# Nanobody design against a bacterial nuclear transport factor 2 family protein

The starting design is a 120-residue nanobody that sits on its target, a bacterial nuclear transport factor 2 family protein, mainly through CDR3. All structures, and every judgment that binding rises or falls, come from computation rather than measurement.

Target: MMQSNKEIAVSFLKDVSSGNVFEAYEKYASIEFKHHNLYYKGDLISLRNGMYESQQNFPHKILEVKQIIAEGDTVMTHSHVKLKQDDLGFILAHIFKIKDGKIIELWDFGQVIIENSPNENGPF

Starting nanobody: QVQLQESGGGSVQAGGSLRLSCVASGSVSGIYKMDWYRQAPGKQRELVAGITSDGSINYGDFVKGRFTISRDNAKNTVYLQMDSLKPEDTAVYYCAALVVLRPFADRWYWGHGTQVTVSS

This is the structural model for those sequences.
């Protein structure tokens, strides 16, 4: 059974945001995995443990992928993420490099969604 | 980077009161919650009280109404009013802050602690 690179990226994000962090990394992360989340050391285990701890801090995250594009080995996702049901949430983007069905590199960045933004177009 | 500075600790007789303060400085805009923990010698660190940015409050079971957490957002300060103190409240009290810059970029910061000693 083959998943597209887009499907891999979305499945990974849904698993890590729904409490299946260790399973997500086991299924989808390469042994060559490295990442660019600046709050953790750059290896797989450090980010996996950080995401696991974040799920303990916020076990009811809601993640909705709003846009996704792929070209070659690269997938970019654009998501709305809430730490709990009633939050305004965050704009969160990820860039994945995927080879042979496994994520080998991950970047992330985002914005806090603010009340009373002067931007009439909103966050999405 | 968030820095946390506790103050207000000291020695008091049983039945007395103390008020602890914790001032947060640095990149404070991402603070989601601020907690007080305590640790007595030979014991595990335990939650005393916490307050979230939206105002939700929780207390450790041993508090039983004796302590009150509050905050002053303008000063980035959280307070712990400790009344009816008992010798078993003797511990180092730590301020902690959970900072969330974005999902999966959340981190706890800890103060250096302030000693509370309650004499019988």
């Amino acid at each position: 059974m083959m998943q597209s690179n887009k499907e891999i990226a979305v499945s990974f994000l849904k698993d890590v945001s729904s409490g299946n962090v260790f399973e997500a990394y086991e299924k989808y992360a390469s042994i060559e995995f490295k990442h660019h989340n600046l709050y953790y050391k750059g290896d797989l285990i450090s980010l996996r443990n950080g995401m696991y701890e974040s799920q303990q801090n916020f076990p009811h995250k809601i993640l909705e992928v709003k846009q996704i594009i792929a070209e070659g080995d690269t997938v970019m996702t654009h998501s709305h993420v809430k730490l709990k049901q009633d939050d305004l949430g965050f704009i969160l983007a990820h860039i994945f490099k995927i080879k042979d069905g496994k994520i080998i590199e991950l970047w992330d960045f985002g914005q806090v969604i603010i009340e009373n933004s002067p931007n009439e177009n909103g966050p999405f | 980077q968030v820095q946390l500075q506790e103050s207000g600790g000291g020695s008091v007789q049983a039945g007395g009161s103390l008020r602890l303060s914790c001032v947060a400085s640095g990149s404070v805009s991402g603070i989601y919650k601020m907690d007080w923990y305590r640790q007595a010698p030979g014991k595990q660190r335990e939650l005393v009280a916490g307050i979230t940015s939206d105002g939700s409050i929780n207390y450790g079971d041993f508090v039983k109404g004796r302590f009150t957490i509050s905050r002053d957002n303008a000063k980035n300060t959280v307070y712990l009013q400790m009344d009816s103190l008992k010798p078993e409240d003797t511990a180092v009290y730590y301020c902690a802050a959970l900072v969330v810059l974005r999902p999966f970029a959340d981190r706890w910061y800890w103060g250096h602690g302030t000693q509370v000693t309650v004499s019988s």

Numbering is sequential along each chain, not by an antibody scheme. In CDR3, P103 rests on a hydrophobic patch of the target's strands, and F104 reaches its helices. Y32 in CDR1 touches target F58, and D54 in CDR2 forms a salt bridge with target K84. All mutations are in the nanobody, and each design is built on the current lead.

Design 1. R102->I + F104->M. R102 touches target Y39 and F109 and pairs with target D108, while F104 contacts target V16, S17, M51, S54 and K61. The mutations are predicted to destabilize the complex greatly. No reliable pose emerges. Losing a salt bridge and an aromatic anchor together may be too much.

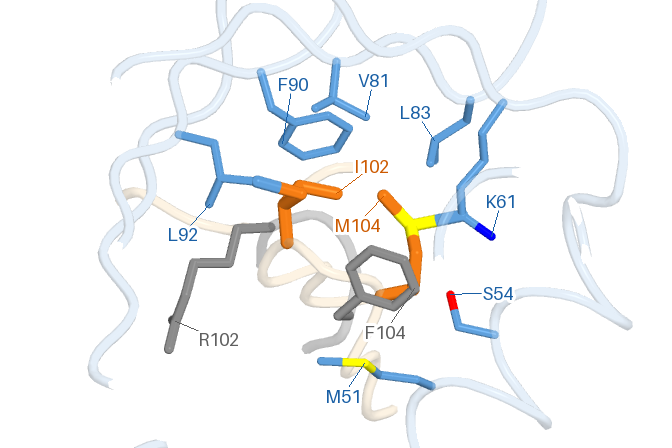
R102->I + F104->M near target M51, K61 and F90, with old side chains gray, new ones orange and target residues blue. Dashes in these pictures mark polar contacts in a single prediction; the text follows the consensus of the predictions, so the two can differ.

Design 2. K33->R + L101->F. K33 in CDR1 has no lasting target contact, and L101 lies against target Y39. The nanobody becomes a better predicted binder, and this is now the current lead. R33 also makes no lasting contact, while F101 keeps Y39. Ring-on-ring packing plausibly helps, although neither mutation is tested alone.

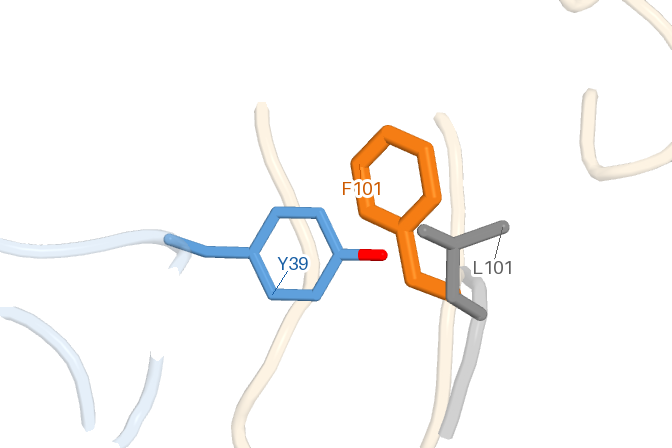
L101->F beside target Y39.

Design 3. F101->L + R102->S. F101 touches target Y39, and R102 contacts target Y39, F90 and D108. Predicted binding is down. L101 still meets Y39, but S102 only grazes target N37 and Y39. Serine is probably too short to reach the strands, and the ring at 101 is gone too.

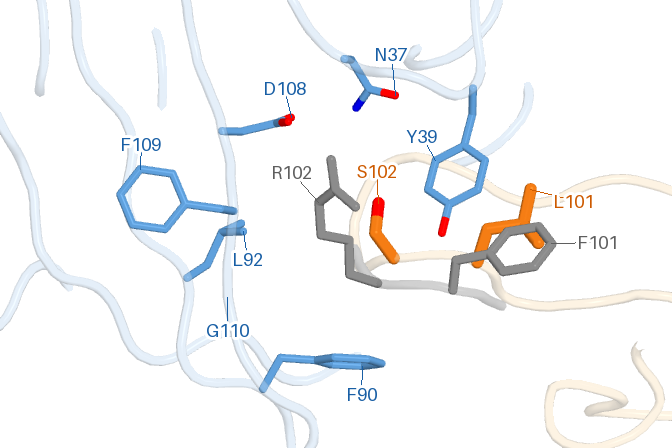
F101->L + R102->S near target N37, Y39 and D108.

Design 4. L98->W + P103->G. L98 rests on target N57 and F58, and P103 on target V81, F90 and L92. The modelled complex is strongly destabilized, with no dependable pose. Glycine likely sacrifices proline's packing and rigidity, and tryptophan may crowd position 98.

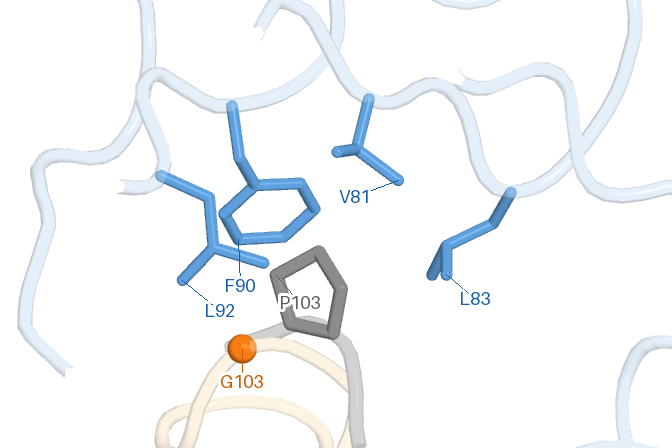
P103->G, overlaid on the current lead's pose, near target V81, F90 and L92.

Design 5. R102->M + R107->M. R102 pairs with target D108, and R107 hydrogen-bonds to the backbone of target Y39. The result is a much poorer predicted binder that cannot be placed with confidence. Methionine can make neither polar interaction, but which loss matters is unclear from this pair.

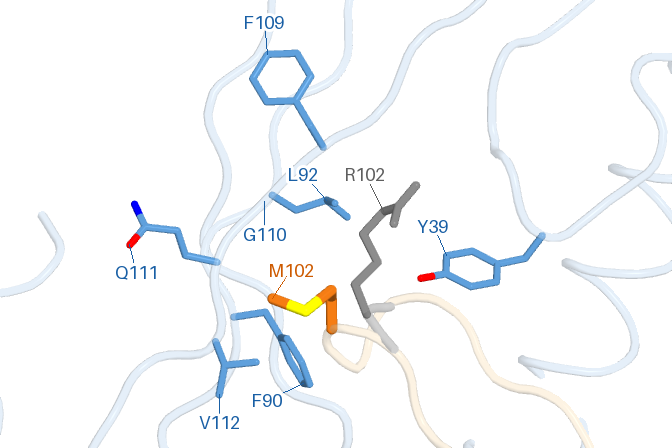
R102->M, overlaid on the current lead's pose, near target Y39, F90 and F109.

Design 6. F101->Y + F104->W. F101 touches target Y39, and F104 contacts target V16, S17, M51 and K61. Computed binding is up, and this becomes the current lead. Y101 stays on Y39. W104 keeps the old contacts, adds target L63, L92 and H94, and hydrogen-bonds to target Q55. The larger ring seems to fill the space between helices and strands better, though Y101 may contribute.

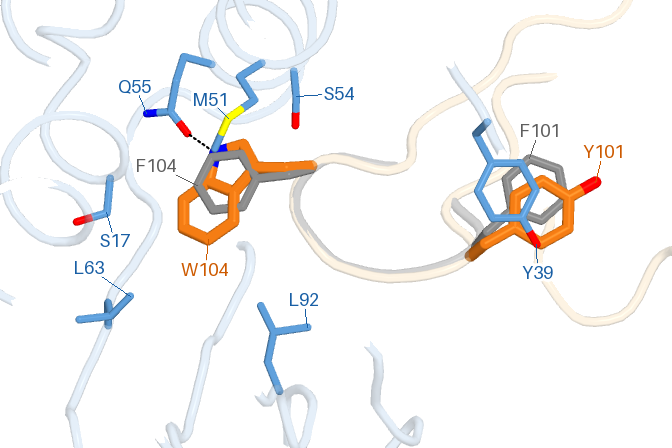
F101->Y + F104->W near target Y39, M51, Q55 and L63.

Design 7. R102->G + D106->H. R102 lies across target F90, L92, D108 and F109, and D106 hydrogen-bonds to target S54 and N57. The pair is predicted to destabilize the complex. G102 merely brushes F90, and H106 stays against S54 without either hydrogen bond. Lost strand packing and lost helix bonds could each explain this.

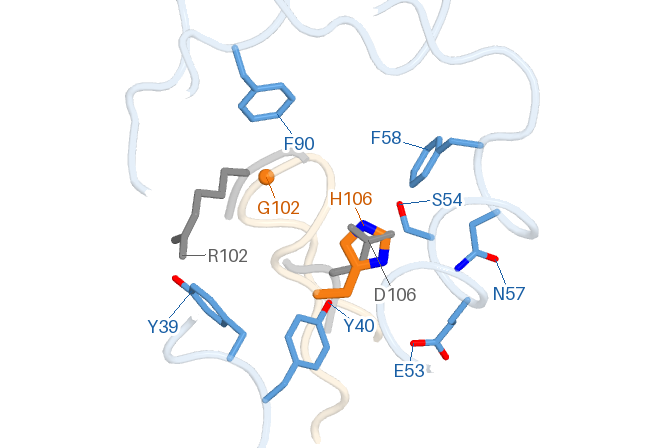
R102->G + D106->H near target S54, N57 and F90.

Design 8. Y32->W + R102->M. Y32 touches target F58, and R102 covers the strands and pairs with target D108. This gives a better predicted binder and the next current lead. W32 spreads across target F58, L83, K84 and D87, which may supply the gain. M102 packs against D108 and target F109, so the salt bridge is dispensable here. The same methionine appears in design 5, suggesting that R107->M or the earlier background caused that loss.

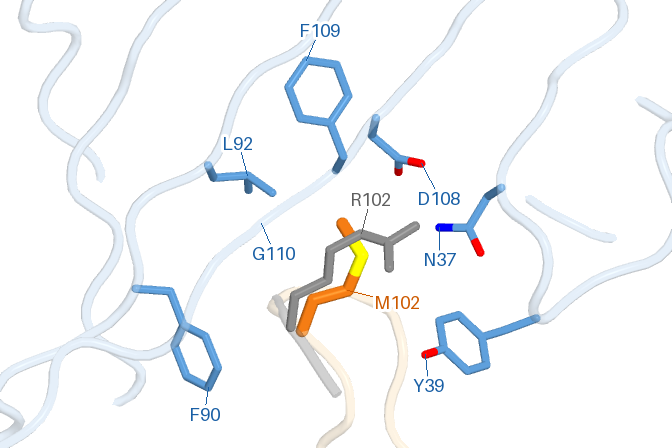
R102->M near target F90, D108 and F109.

Design 9. L98->F + Y101->D. L98 touches target N57 and F58, and Y101 touches target Y39. Predicted binding is sharply down. The pose shifts, F98 loses N57, and the salt bridge to target K84 breaks. D101 remains by Y39, but a small charged group is probably a poor substitute for a ring.

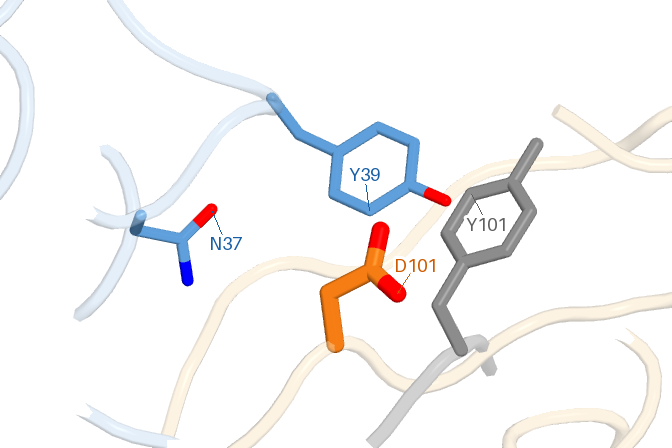
Y101->D beside target N37 and Y39.

Design 10. L98->I + M102->I. L98 rests on target N57 and F58, and M102 on target D108 and F109. The computed complex is less stable. I98 keeps the same partners, while I102 trades F109 for target L92 and G110. Branching near the backbone may fit less well, but the contacts give no clear explanation.

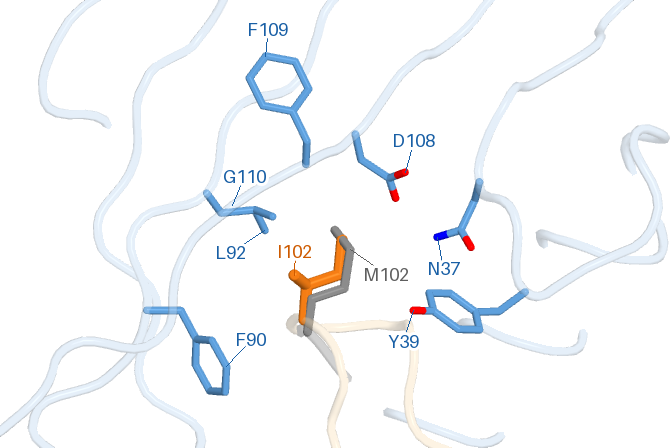
M102->I near target L92, D108, F109 and G110.

Design 11. L98->V + V100->I. L98 touches target N57 and F58, and V100 touches target F58, L83 and F90. The nanobody is predicted to be a far poorer binder. V98 has no lasting contact, I100 loses F90, and W32 leaves target L83 and K84. Valine appears too short at 98, and the disturbance seems to spread to CDR1.

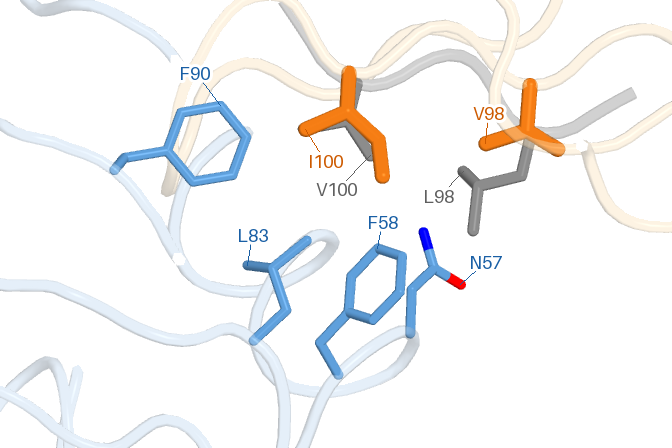
L98->V + V100->I near target N57, F58, L83 and F90.

Design 12. A105->S + D106->Y. A105 touches target Y39, and D106 hydrogen-bonds to target S54 and N57. Modelled binding is down. S105 gains a hydrogen bond to target N37, and Y106 gains one to the backbone of target G50. These apparently do not repay the loss of aspartate's bonds and the one between W104 and target Q55.

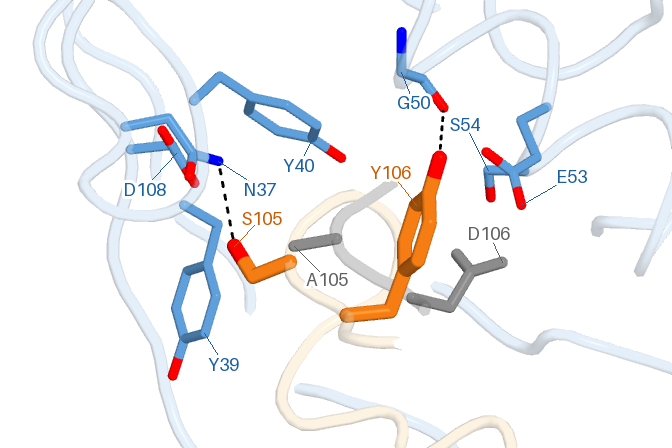
A105->S + D106->Y near target N37, G50 and S54.

Design 13. W32->L + L98->M. W32 covers target F58, L83, K84 and D87, and L98 touches target N57 and F58. A large destabilization is predicted. M98 keeps its partners, but L32 reaches only F58, and D54 loses its salt bridge to K84. This suggests that a broad ring helps secure this target loop.

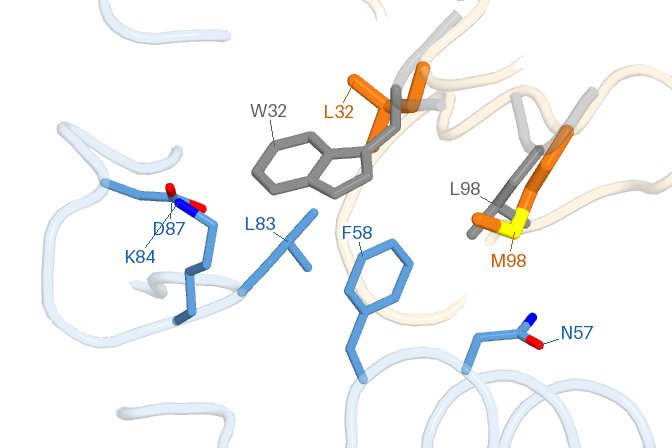
W32->L + L98->M near target F58, L83, K84 and D87.

Design 14. V100->I + P103->V. Both original residues touch target L83 and F90, and P103 also meets target V81 and L92. The outcome is a poorer predicted binder. I100 again loses F90, and V103 exchanges L83 for target K61. Both remain hydrophobic, so this patch probably depends on exact shape and loop geometry.

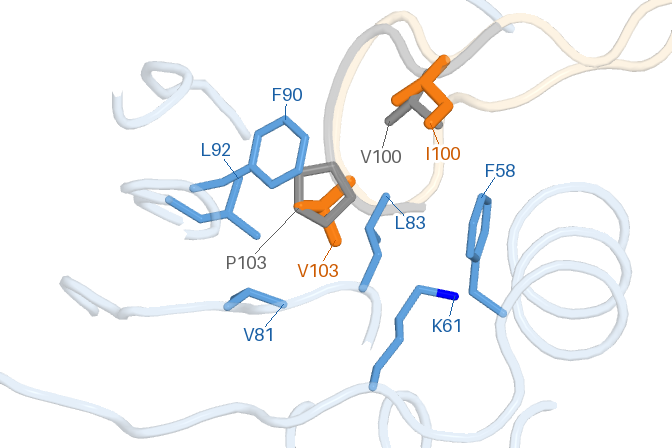
V100->I + P103->V near target K61, L83 and F90.

Design 15. Y101->W + R107->N. Y101 packs against target Y39, and R107 hydrogen-bonds to that residue's backbone. Expected binding is down. W101 gains no new partner, and N107 makes no lasting contact. Asparagine is likely too short, which fits a role for R107 in design 5.

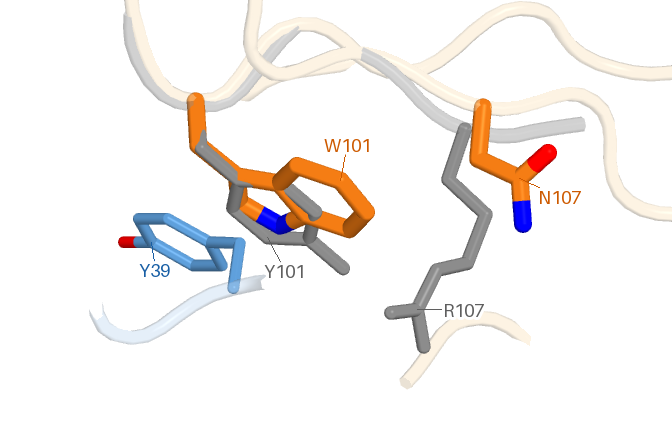
Y101->W + R107->N beside target Y39.

Design 16. Y101->D + D106->F. Y101 touches target Y39, and D106 bonds to target S54 and N57. The mutations severely destabilize the modelled complex, leaving no trustworthy pose. Removing a packing ring and a hydrogen-bonding group together plausibly unseats CDR3.

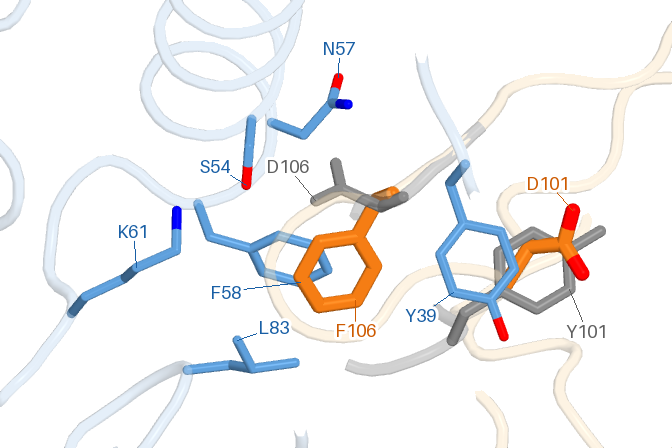
Y101->D + D106->F, overlaid on the current lead's pose, near target Y39, S54 and N57.

Design 17. V100->W + W104->Q. V100 sits among target F58, L83 and F90, and W104 spans the target's helices and strands. This makes a much poorer predicted binder, without a credible pose. Tryptophan may overfill the site at 100, while glutamine probably underfills the one at 104.

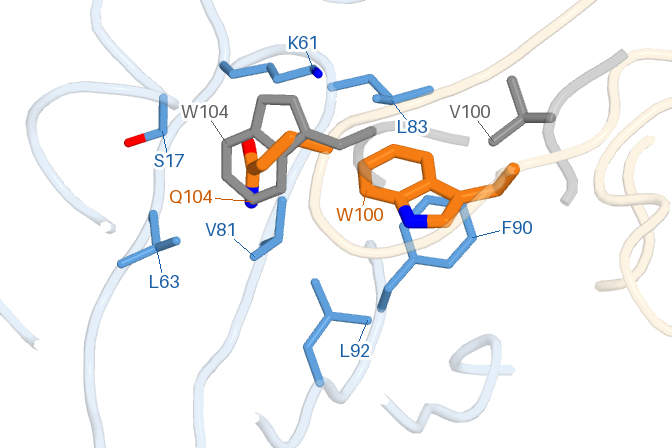
V100->W + W104->Q near target K61, L63, L83 and F90.

Design 8 is the best overall, carrying Y32->W + K33->R + L101->Y + R102->M + F104->W relative to the start. Its interface is modelled with confidence, and its predicted binding is far better than the starting design's.

Final nanobody: QVQLQESGGGSVQAGGSLRLSCVASGSVSGIWRMDWYRQAPGKQRELVAGITSDGSINYGDFVKGRFTISRDNAKNTVYLQMDSLKPEDTAVYYCAALVVYMPWADRWYWGHGTQVTVSS

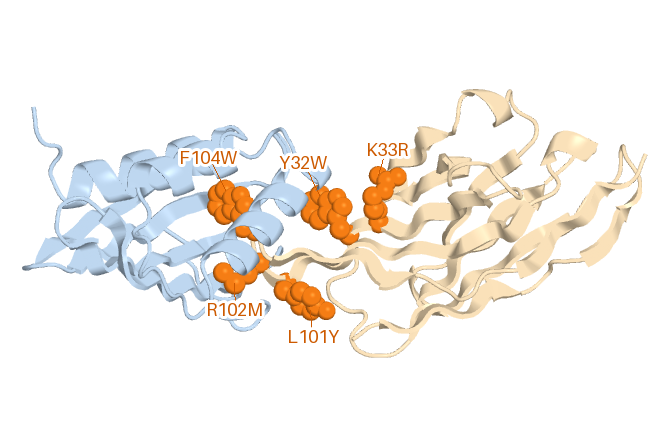
The final complex, with the target pale blue, the nanobody pale orange and side chains that differ from the start as orange spheres.

For this target, the predictions favor a largely hydrophobic CDR3 with large aromatics in specific places, although paired mutations leave individual contributions uncertain. They favor tryptophan at 104 between the target's helices and strands, tryptophan at 32 over target F58, L83 and K84, and tyrosine at 101 against target Y39. L98, V100 and P103 appear to supply a close fit, since even conservative replacements occur only in designs that lose ground. Position 102 seems to suit a long, flexible side chain, which need not be charged. The polar contacts to keep are D106 with target S54 and N57, R107 with the backbone of target Y39, and D54 with target K84. The predictions argue against smaller residues at 32 and 104, aspartate at 101, short or beta-branched residues at 102, and rings at 98, 100 and 106.